The target is the ParE toxin of the type II toxin-antitoxin system parDE from Butyrivibrio.

Target sequence: MNNYCIIVTPQAEEQIRDIAYYIAVDLQEPGAAEVFVDELQEAFQTISSNPERQFLVEDEPWHSEGIRKIKVRNYMVYFWIDIENASVKIIGVCYSKRDLKRFLKGLSLE

Starting minibinder sequence: DKRERAFRTFRRRLFRALRLAEKIAKKLKNSPDGPKLEELVDPPVDRAFDAVFRLLQTSGDDEELDRYIKELESAFEKAEELLAEILEEVERR

A model of the two together, with the target as the first chain:
């Protein structure tokens, strides 16, 4: 079974940190923040083993650029497959009910 | 496996660190010293998250992982001590 290495971009790390901190501290739901982190890890394992089975973002230019998504409860995880290096870059994580098109415009592969 | 067990351990410790940060934030909400003391919370919280992020990534071999876990344990211990000290200082005020 081919597993892709998961690489998390600095932007995505900041977004994950901000979400977990918001849930735990601002919403006073540290148990829910723990669940968020657990489910994110499970999603990364799914992406690592079968990244091409996840849907492409429908809107352009992200569809043509190969940006893929997976939904994790109330969150969207955006990633890009680096086939040459057998790795996946996790490039964005956000709350699924926000303006996703605006969020997508801010994504970076770096 | 070893990475999964380490992740569960550090996830639990991250959870405790975030509870300390939450208590500190509540006590600082209307304090005139709030912004200054809040700066002290950012480094230990960042260290705790860095530990978990490194375990969320799936690259690296088992020997690298052993060194990594030891580094993460040390960094987490320092972060927990610092947050506890900040909370004590905030509670004295």
């Amino acid at each position: 079974m081919n597993n892709y290495c998961i690489i998390v971009t600095p932007q995505a790390e900041e977004q994950i940190r901000d979400i977990a901190y918001y849930i735990a501290v601002d919403l006073q739901e540290p148990g829910a923040a723990e669940v968020f982190v657990d489910e994110l890890q499970e999603a990364f394992q799914t992406i690592s083993s079968n990244p091409e089975r996840q849907f492409l973002v429908e809107d352009e230019p992200w569809h043509s650029e190969g940006i893929r998504k997976i939904k994790v409860r109330n969150y969207m995880v955006y990633f890009w497959i680096d086939i040459e290096n057998a790795s996946v870059k996790i490039i964005g994580v956000c709350y699924s009910k926000r303006d996703l098109k605006r969020f997508l415009k801010g994504l970076s592969l770096e | 496996d070893k990475r999964e067990r380490a992740f569960r351990t550090f996830r639990r410790r991250l959870f405790r660190a975030l509870r300390l940060a939450e208590k500190i934030a509540k006590k600082l909400k209307n304090s005139p010293d709030g912004p200054k003391l809040e700066e002290l919370v950012d480094p230990p919280v960042d260290r705790a998250f860095d530990a978990v992020f490194r375990l969320l990534q799936t690259s690296g071999d088992d020997e690298e992982l052993d060194r990594y876990i030891k580094e993460l344990e040390s960094a987490f211990e320092k972060a927990e001590e610092l947050l506890a000290e900040i909370l004590e200082e905030v509670e004295r005020r």

All structures and binding effects described here are predicted by computation, not measured.

The first step replaces the binder's lysine, K to R at position 26, in helix 1, where it rests against target Q28. It seems that this variant is predicted to bind about as strongly as the starting sequence, which remains the working design. Arginine only grazes Q28, so its larger tip apparently adds little.

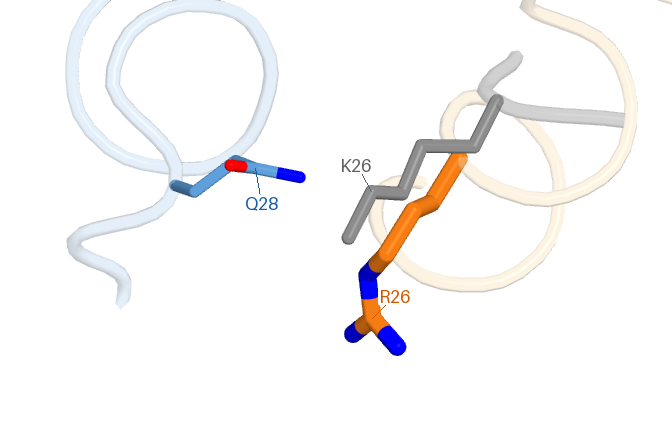
K to R at position 26 beside target Q28, with the old side chain gray, the new one orange and the target blue. These views use one predicted model apiece and draw its polar contacts as dashes; a bond that most other predictions lack is treated as absent in the text.

Next is F to D at position 53, in helix 2, where the ring lies against target E13 and I16. The way I see it, this is a large loss for predicted binding, and F53 stays. The variant cannot be placed reliably on the target. Aspartate probably gives up nonpolar contact while bringing a negative charge toward E13.

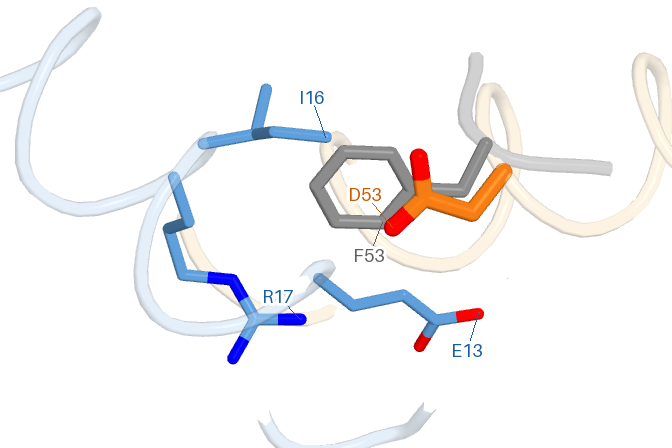
F to D at position 53, overlaid on the earlier pose with target E13, I16 and R17.

S to G at position 59 changes a loop residue that just brushes target C5. The binder bearing glycine is expected to engage the target about as tightly as the working design, which keeps S59. Glycine makes no lasting contact, though binder T58 gains a backbone hydrogen bond with target I6. The serine side chain looks dispensable.

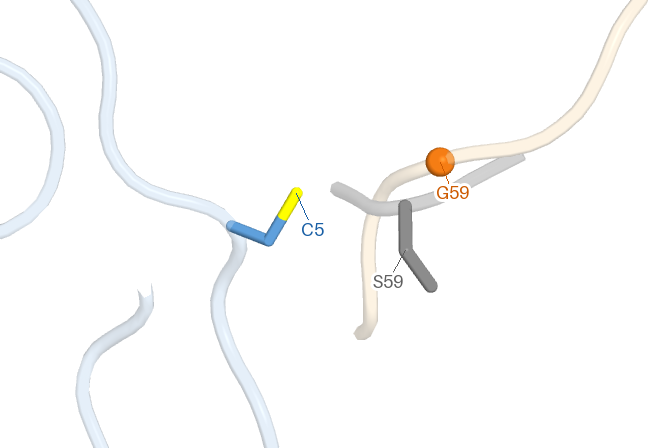
S to G at position 59, with target C5.

F to K at position 15 replaces a helix 1 ring that sits against target E34. For this variant, the predicted affinity improves greatly, and K15 enters the working design. Lysine touches target P30, G31 and E34 and forms a salt bridge with E34. A flexible, positive side chain likely suits this acidic spot better than a ring.

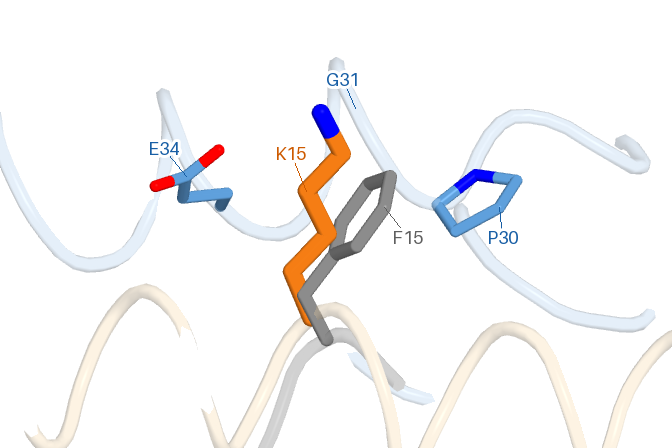
F to K at position 15, with target P30, G31 and E34.

The next step combines K to Y at position 15, D to W at position 50 and Q to M at position 57. Binder K15 pairs with target E34, binder D50 pairs with target R17 near the like-charged E13, and binder Q57 touches target I7 and V8. It seems that this variant binds far less strongly in the prediction, and it is dropped. No dependable pose emerges. Losing the lysine's salt bridge may contribute, but the replacements cannot be judged separately.

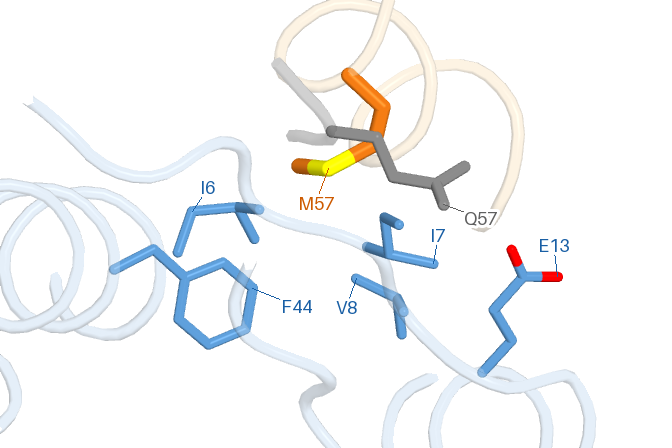
Q to M at position 57, overlaid on the earlier pose near target I6, I7 and V8.

T to I at position 58 alters a loop residue hydrogen-bonded to the backbone of target I6. The way I see it, the computed result is a large loss for binding, so T58 stays. Isoleucine holds no steady contact, and helix 1 rearranges its pairings: binder R11 loses target E34, while binder K15 and R19 gain salt bridges to target D38 and E34, respectively. Threonine may anchor the loop in a way that also positions the helices.

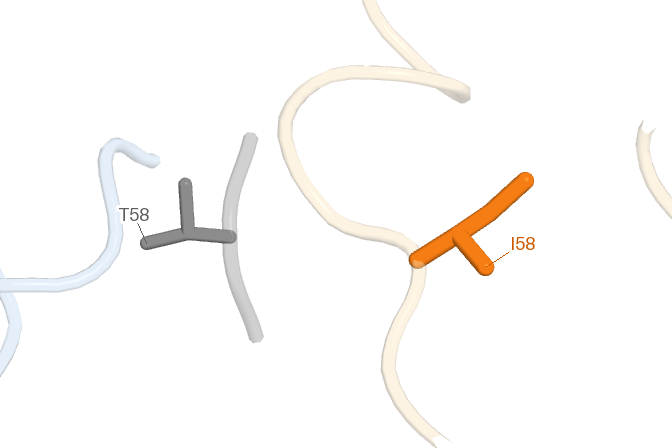
T to I at position 58, with the old binder overlaid on the new pose.

Q to S at position 57 shortens a loop residue that touches target I7 and V8 and hydrogen-bonds to the V8 backbone. The binder bearing serine is modelled to engage about as tightly as the working design, which keeps Q57. Serine loses the packing but retains the hydrogen bond, suggesting that bulk is unnecessary here.

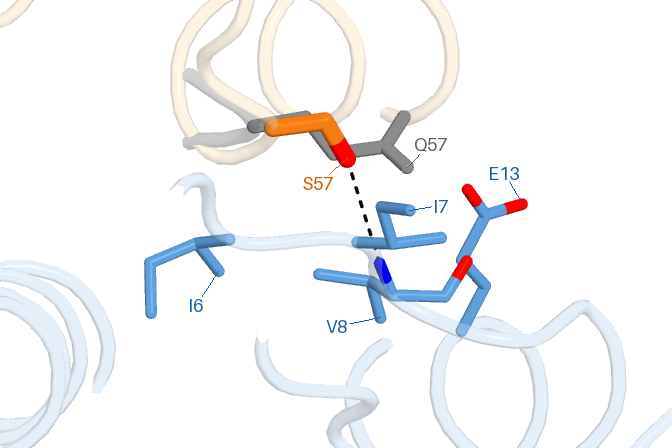
Q to S at position 57, with target I6, I7, V8 and E13.

R to Y at position 19 changes a helix 1 residue lying against target P30. For this variant, the computed affinity declines, and R19 remains. Tyrosine still meets P30, while binder L14 takes over from F7 against target V37. The rigid ring may shift the helix unfavorably.

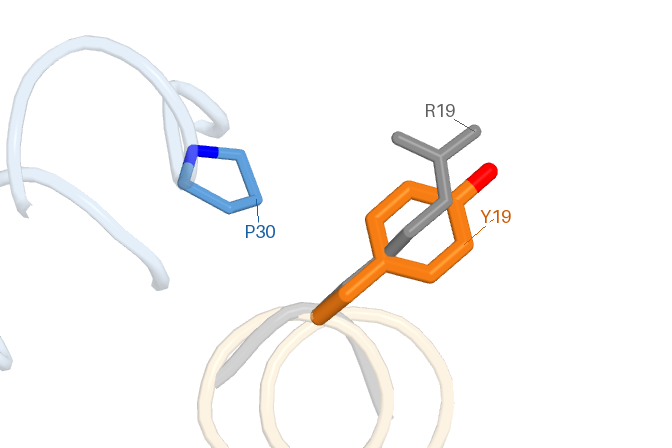
R to Y at position 19, with target P30.

K to D at position 15 reverses the charge of the residue that touches target P30 and G31 and pairs with E34. It seems that this variant is predicted to bind far less strongly, so K15 stays. Its placement is uncertain, but repulsion from E34 would fit the earlier preference for lysine over phenylalanine.

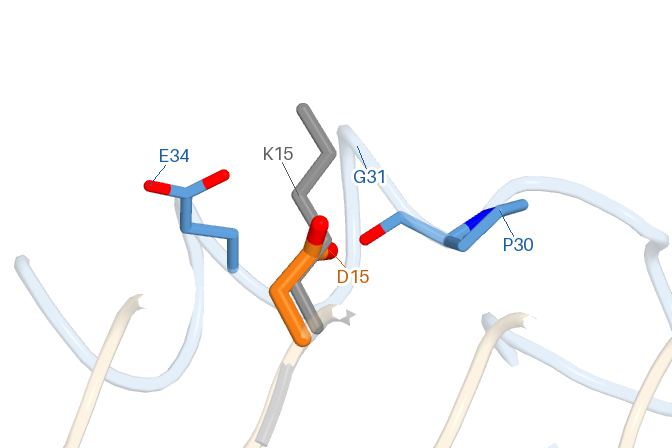
K to D at position 15, with target P30, G31 and E34.

L to V at position 18 trims the helix 1 side chain that meets target A24. The way I see it, this is a large loss for modelled binding, and L18 is kept. No reliable pose is found. Valine may be too short to reach the small alanine, and it also favors helices less than leucine does.

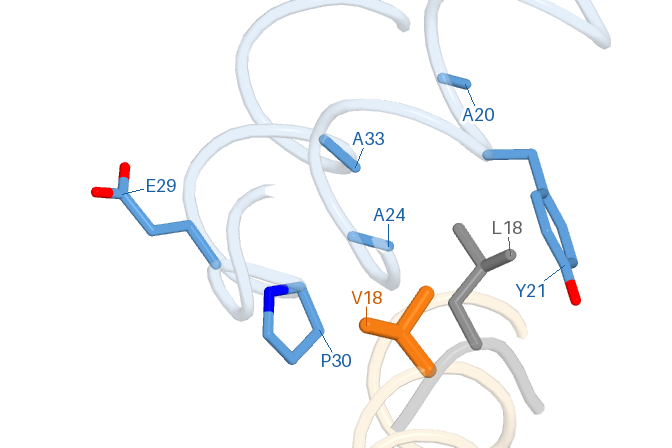
L to V at position 18, overlaid on the earlier pose near target A20, Y21 and A24.

F to Y at position 53 adds a hydroxyl to the ring that now contacts target E13, I16 and R17. The binder bearing tyrosine is predicted to engage far less tightly, and F53 stays. This variant also lacks a trustworthy pose. Perhaps the site has no room for the hydroxyl, or buries it without a partner.

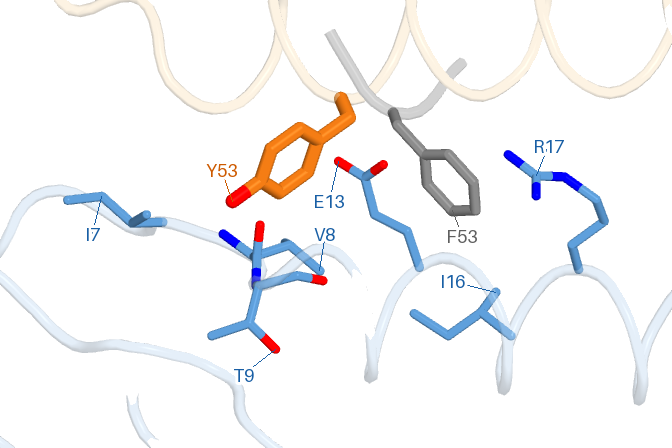
F to Y at position 53, overlaid on the earlier pose near target E13, I16 and R17.

Helix 2 then takes D to I at position 46, D to N at position 50 and F to I at position 53. Both aspartates pair with target R17, and the ring covers target E13, I16 and R17. For this variant, the expected affinity declines sharply, and nothing is carried forward. Its position on the target is unresolved. Losing the charges, the ring or both could be responsible.

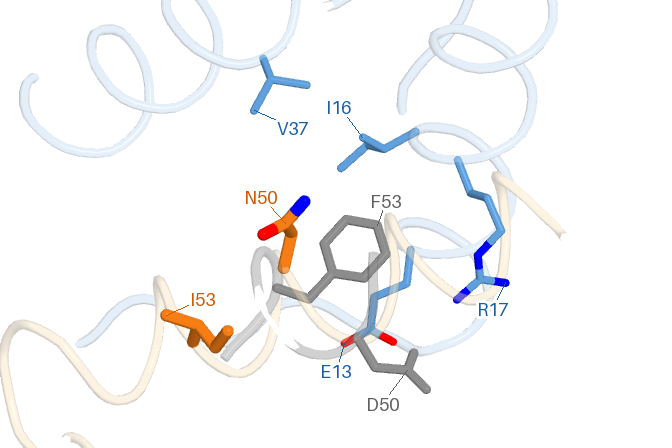
F to I at position 53 and D to N at position 50, overlaid on the earlier pose near target E13, I16 and R17.

Another step joins R to I at position 11, Q to A at position 57 and S to P at position 59. The arginine forms salt bridges with target E34 and D38, the glutamine bonds to the target V8 backbone, and the serine has no steady partner. It seems that this variant binds far less strongly in the computation, and it is set aside. Without a credible pose, lost polar contacts and a loop stiffened by proline both remain possible causes.

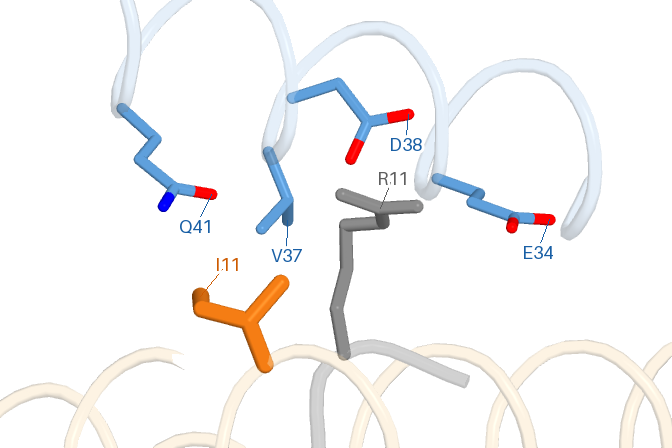
R to I at position 11, with target E34, V37, D38 and Q41.

F to L at position 7 comes with D to W at position 50 and Q to V at position 57. Beforehand, the phenylalanine touches target V37 and Q41, the aspartate pairs with target R17, and the glutamine meets target I7 and V8. The way I see it, the set is a large loss for predicted binding, and the working design stands. The binder sits differently: its L7 has no steady contact, its W50 meets target V37, L40, Q41 and F44, and its V57 meets target A24, A33, E34 and V37. The new nonpolar groups may encourage a poorer arrangement, though none can be singled out.

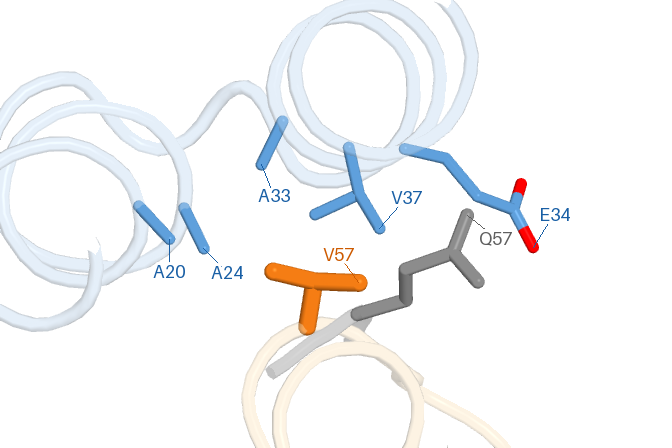
Q to V at position 57, with the old binder overlaid on the new pose near target A24, A33, E34 and V37.

Next come D to S at position 1, R to M at position 19 and Q to S at position 57. The aspartate has no lasting contact, the arginine rests on target P30, and the glutamine meets target I7 and V8. The binder bearing these replacements is predicted to engage more tightly and becomes the working design. Its S1 stays free, its M19 touches target P30, and its S57 keeps the bond to the target V8 backbone. Methionine may suit the nonpolar proline, and S57 alone was neutral, but the credit cannot be assigned.

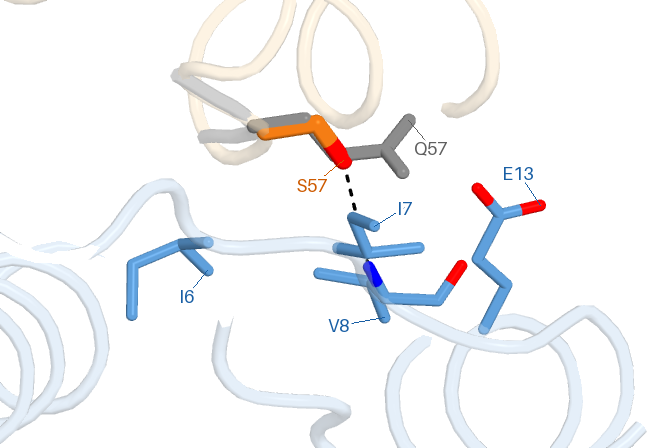
Q to S at position 57, with target I6, I7, V8 and E13.

E to Y at position 22 changes a helix 1 residue lying against target V25 and Q28. For this variant, the modelled affinity declines, so E22 stays. Tyrosine touches the same residues, and the contacts do not explain the difference.

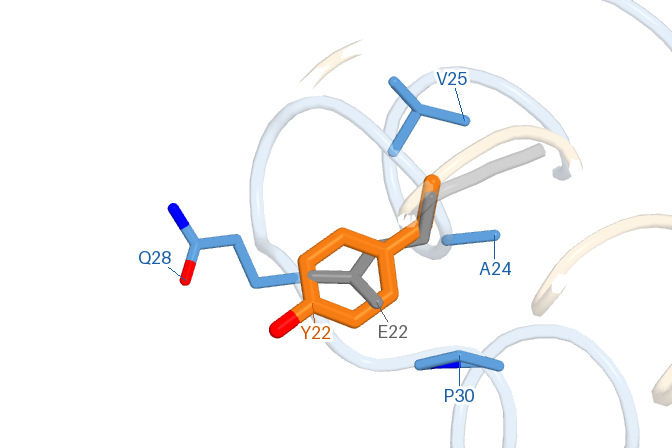
E to Y at position 22, with target A24, V25, Q28 and P30.

A to V at position 51 enlarges a helix 2 residue with no steady hold on the target. It seems that this variant is predicted to bind more strongly, and V51 joins the working design. Valine makes no lasting target contact either, so the effect may be indirect, perhaps through the binder's own packing.

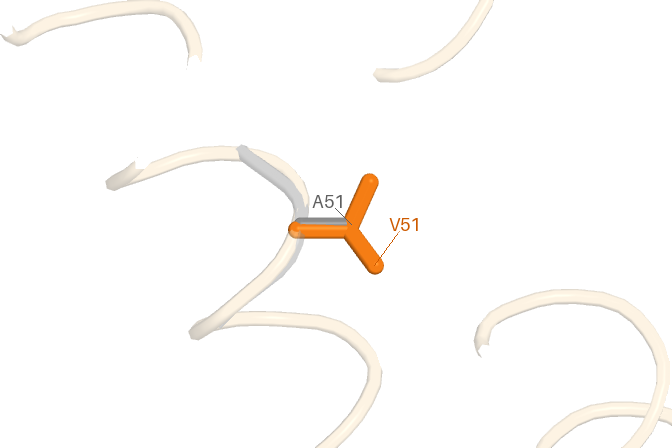
A to V at position 51 of the binder.

The best design overall carries S1, K15, M19, V51 and S57. It is predicted to bind far better than the start, with a confidently modelled interface.

Final sequence: SKRERAFRTFRRRLKRALMLAEKIAKKLKNSPDGPKLEELVDPPVDRAFDVVFRLLSTSGDDEELDRYIKELESAFEKAEELLAEILEEVERR

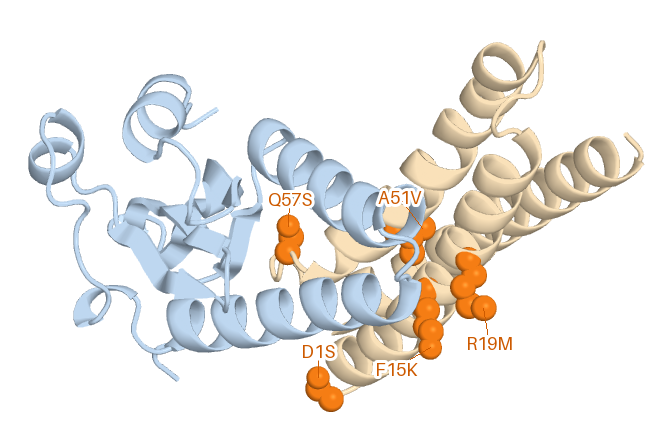
The final complex, with the target pale blue, the binder pale orange and side chains that differ from the start as orange spheres.

The predictions favor a binder whose helix 1 offers positive side chains to target E34 and D38. Binder K15 is the clearest case, while R11 makes similar pairings but is never replaced alone. They also favor closely fitted nonpolar groups: leucine at position 18 against target A24, and phenylalanine at position 53 against target E13, I16 and R17. In the loop, they favor threonine at position 58 bonding to the target I6 backbone, with glutamine or serine at position 57 reaching the target V8 backbone. The best model also places binder F7 on target V37, binder M19 on target P30, and binder D46 and F49 on target R17, though their individual worth is untested.

The predictions argue against aspartate at positions 15 and 53, tyrosine at positions 19, 22 and 53, valine at position 18 and isoleucine at position 58. Even chemically modest replacements appear costly where the fit is close.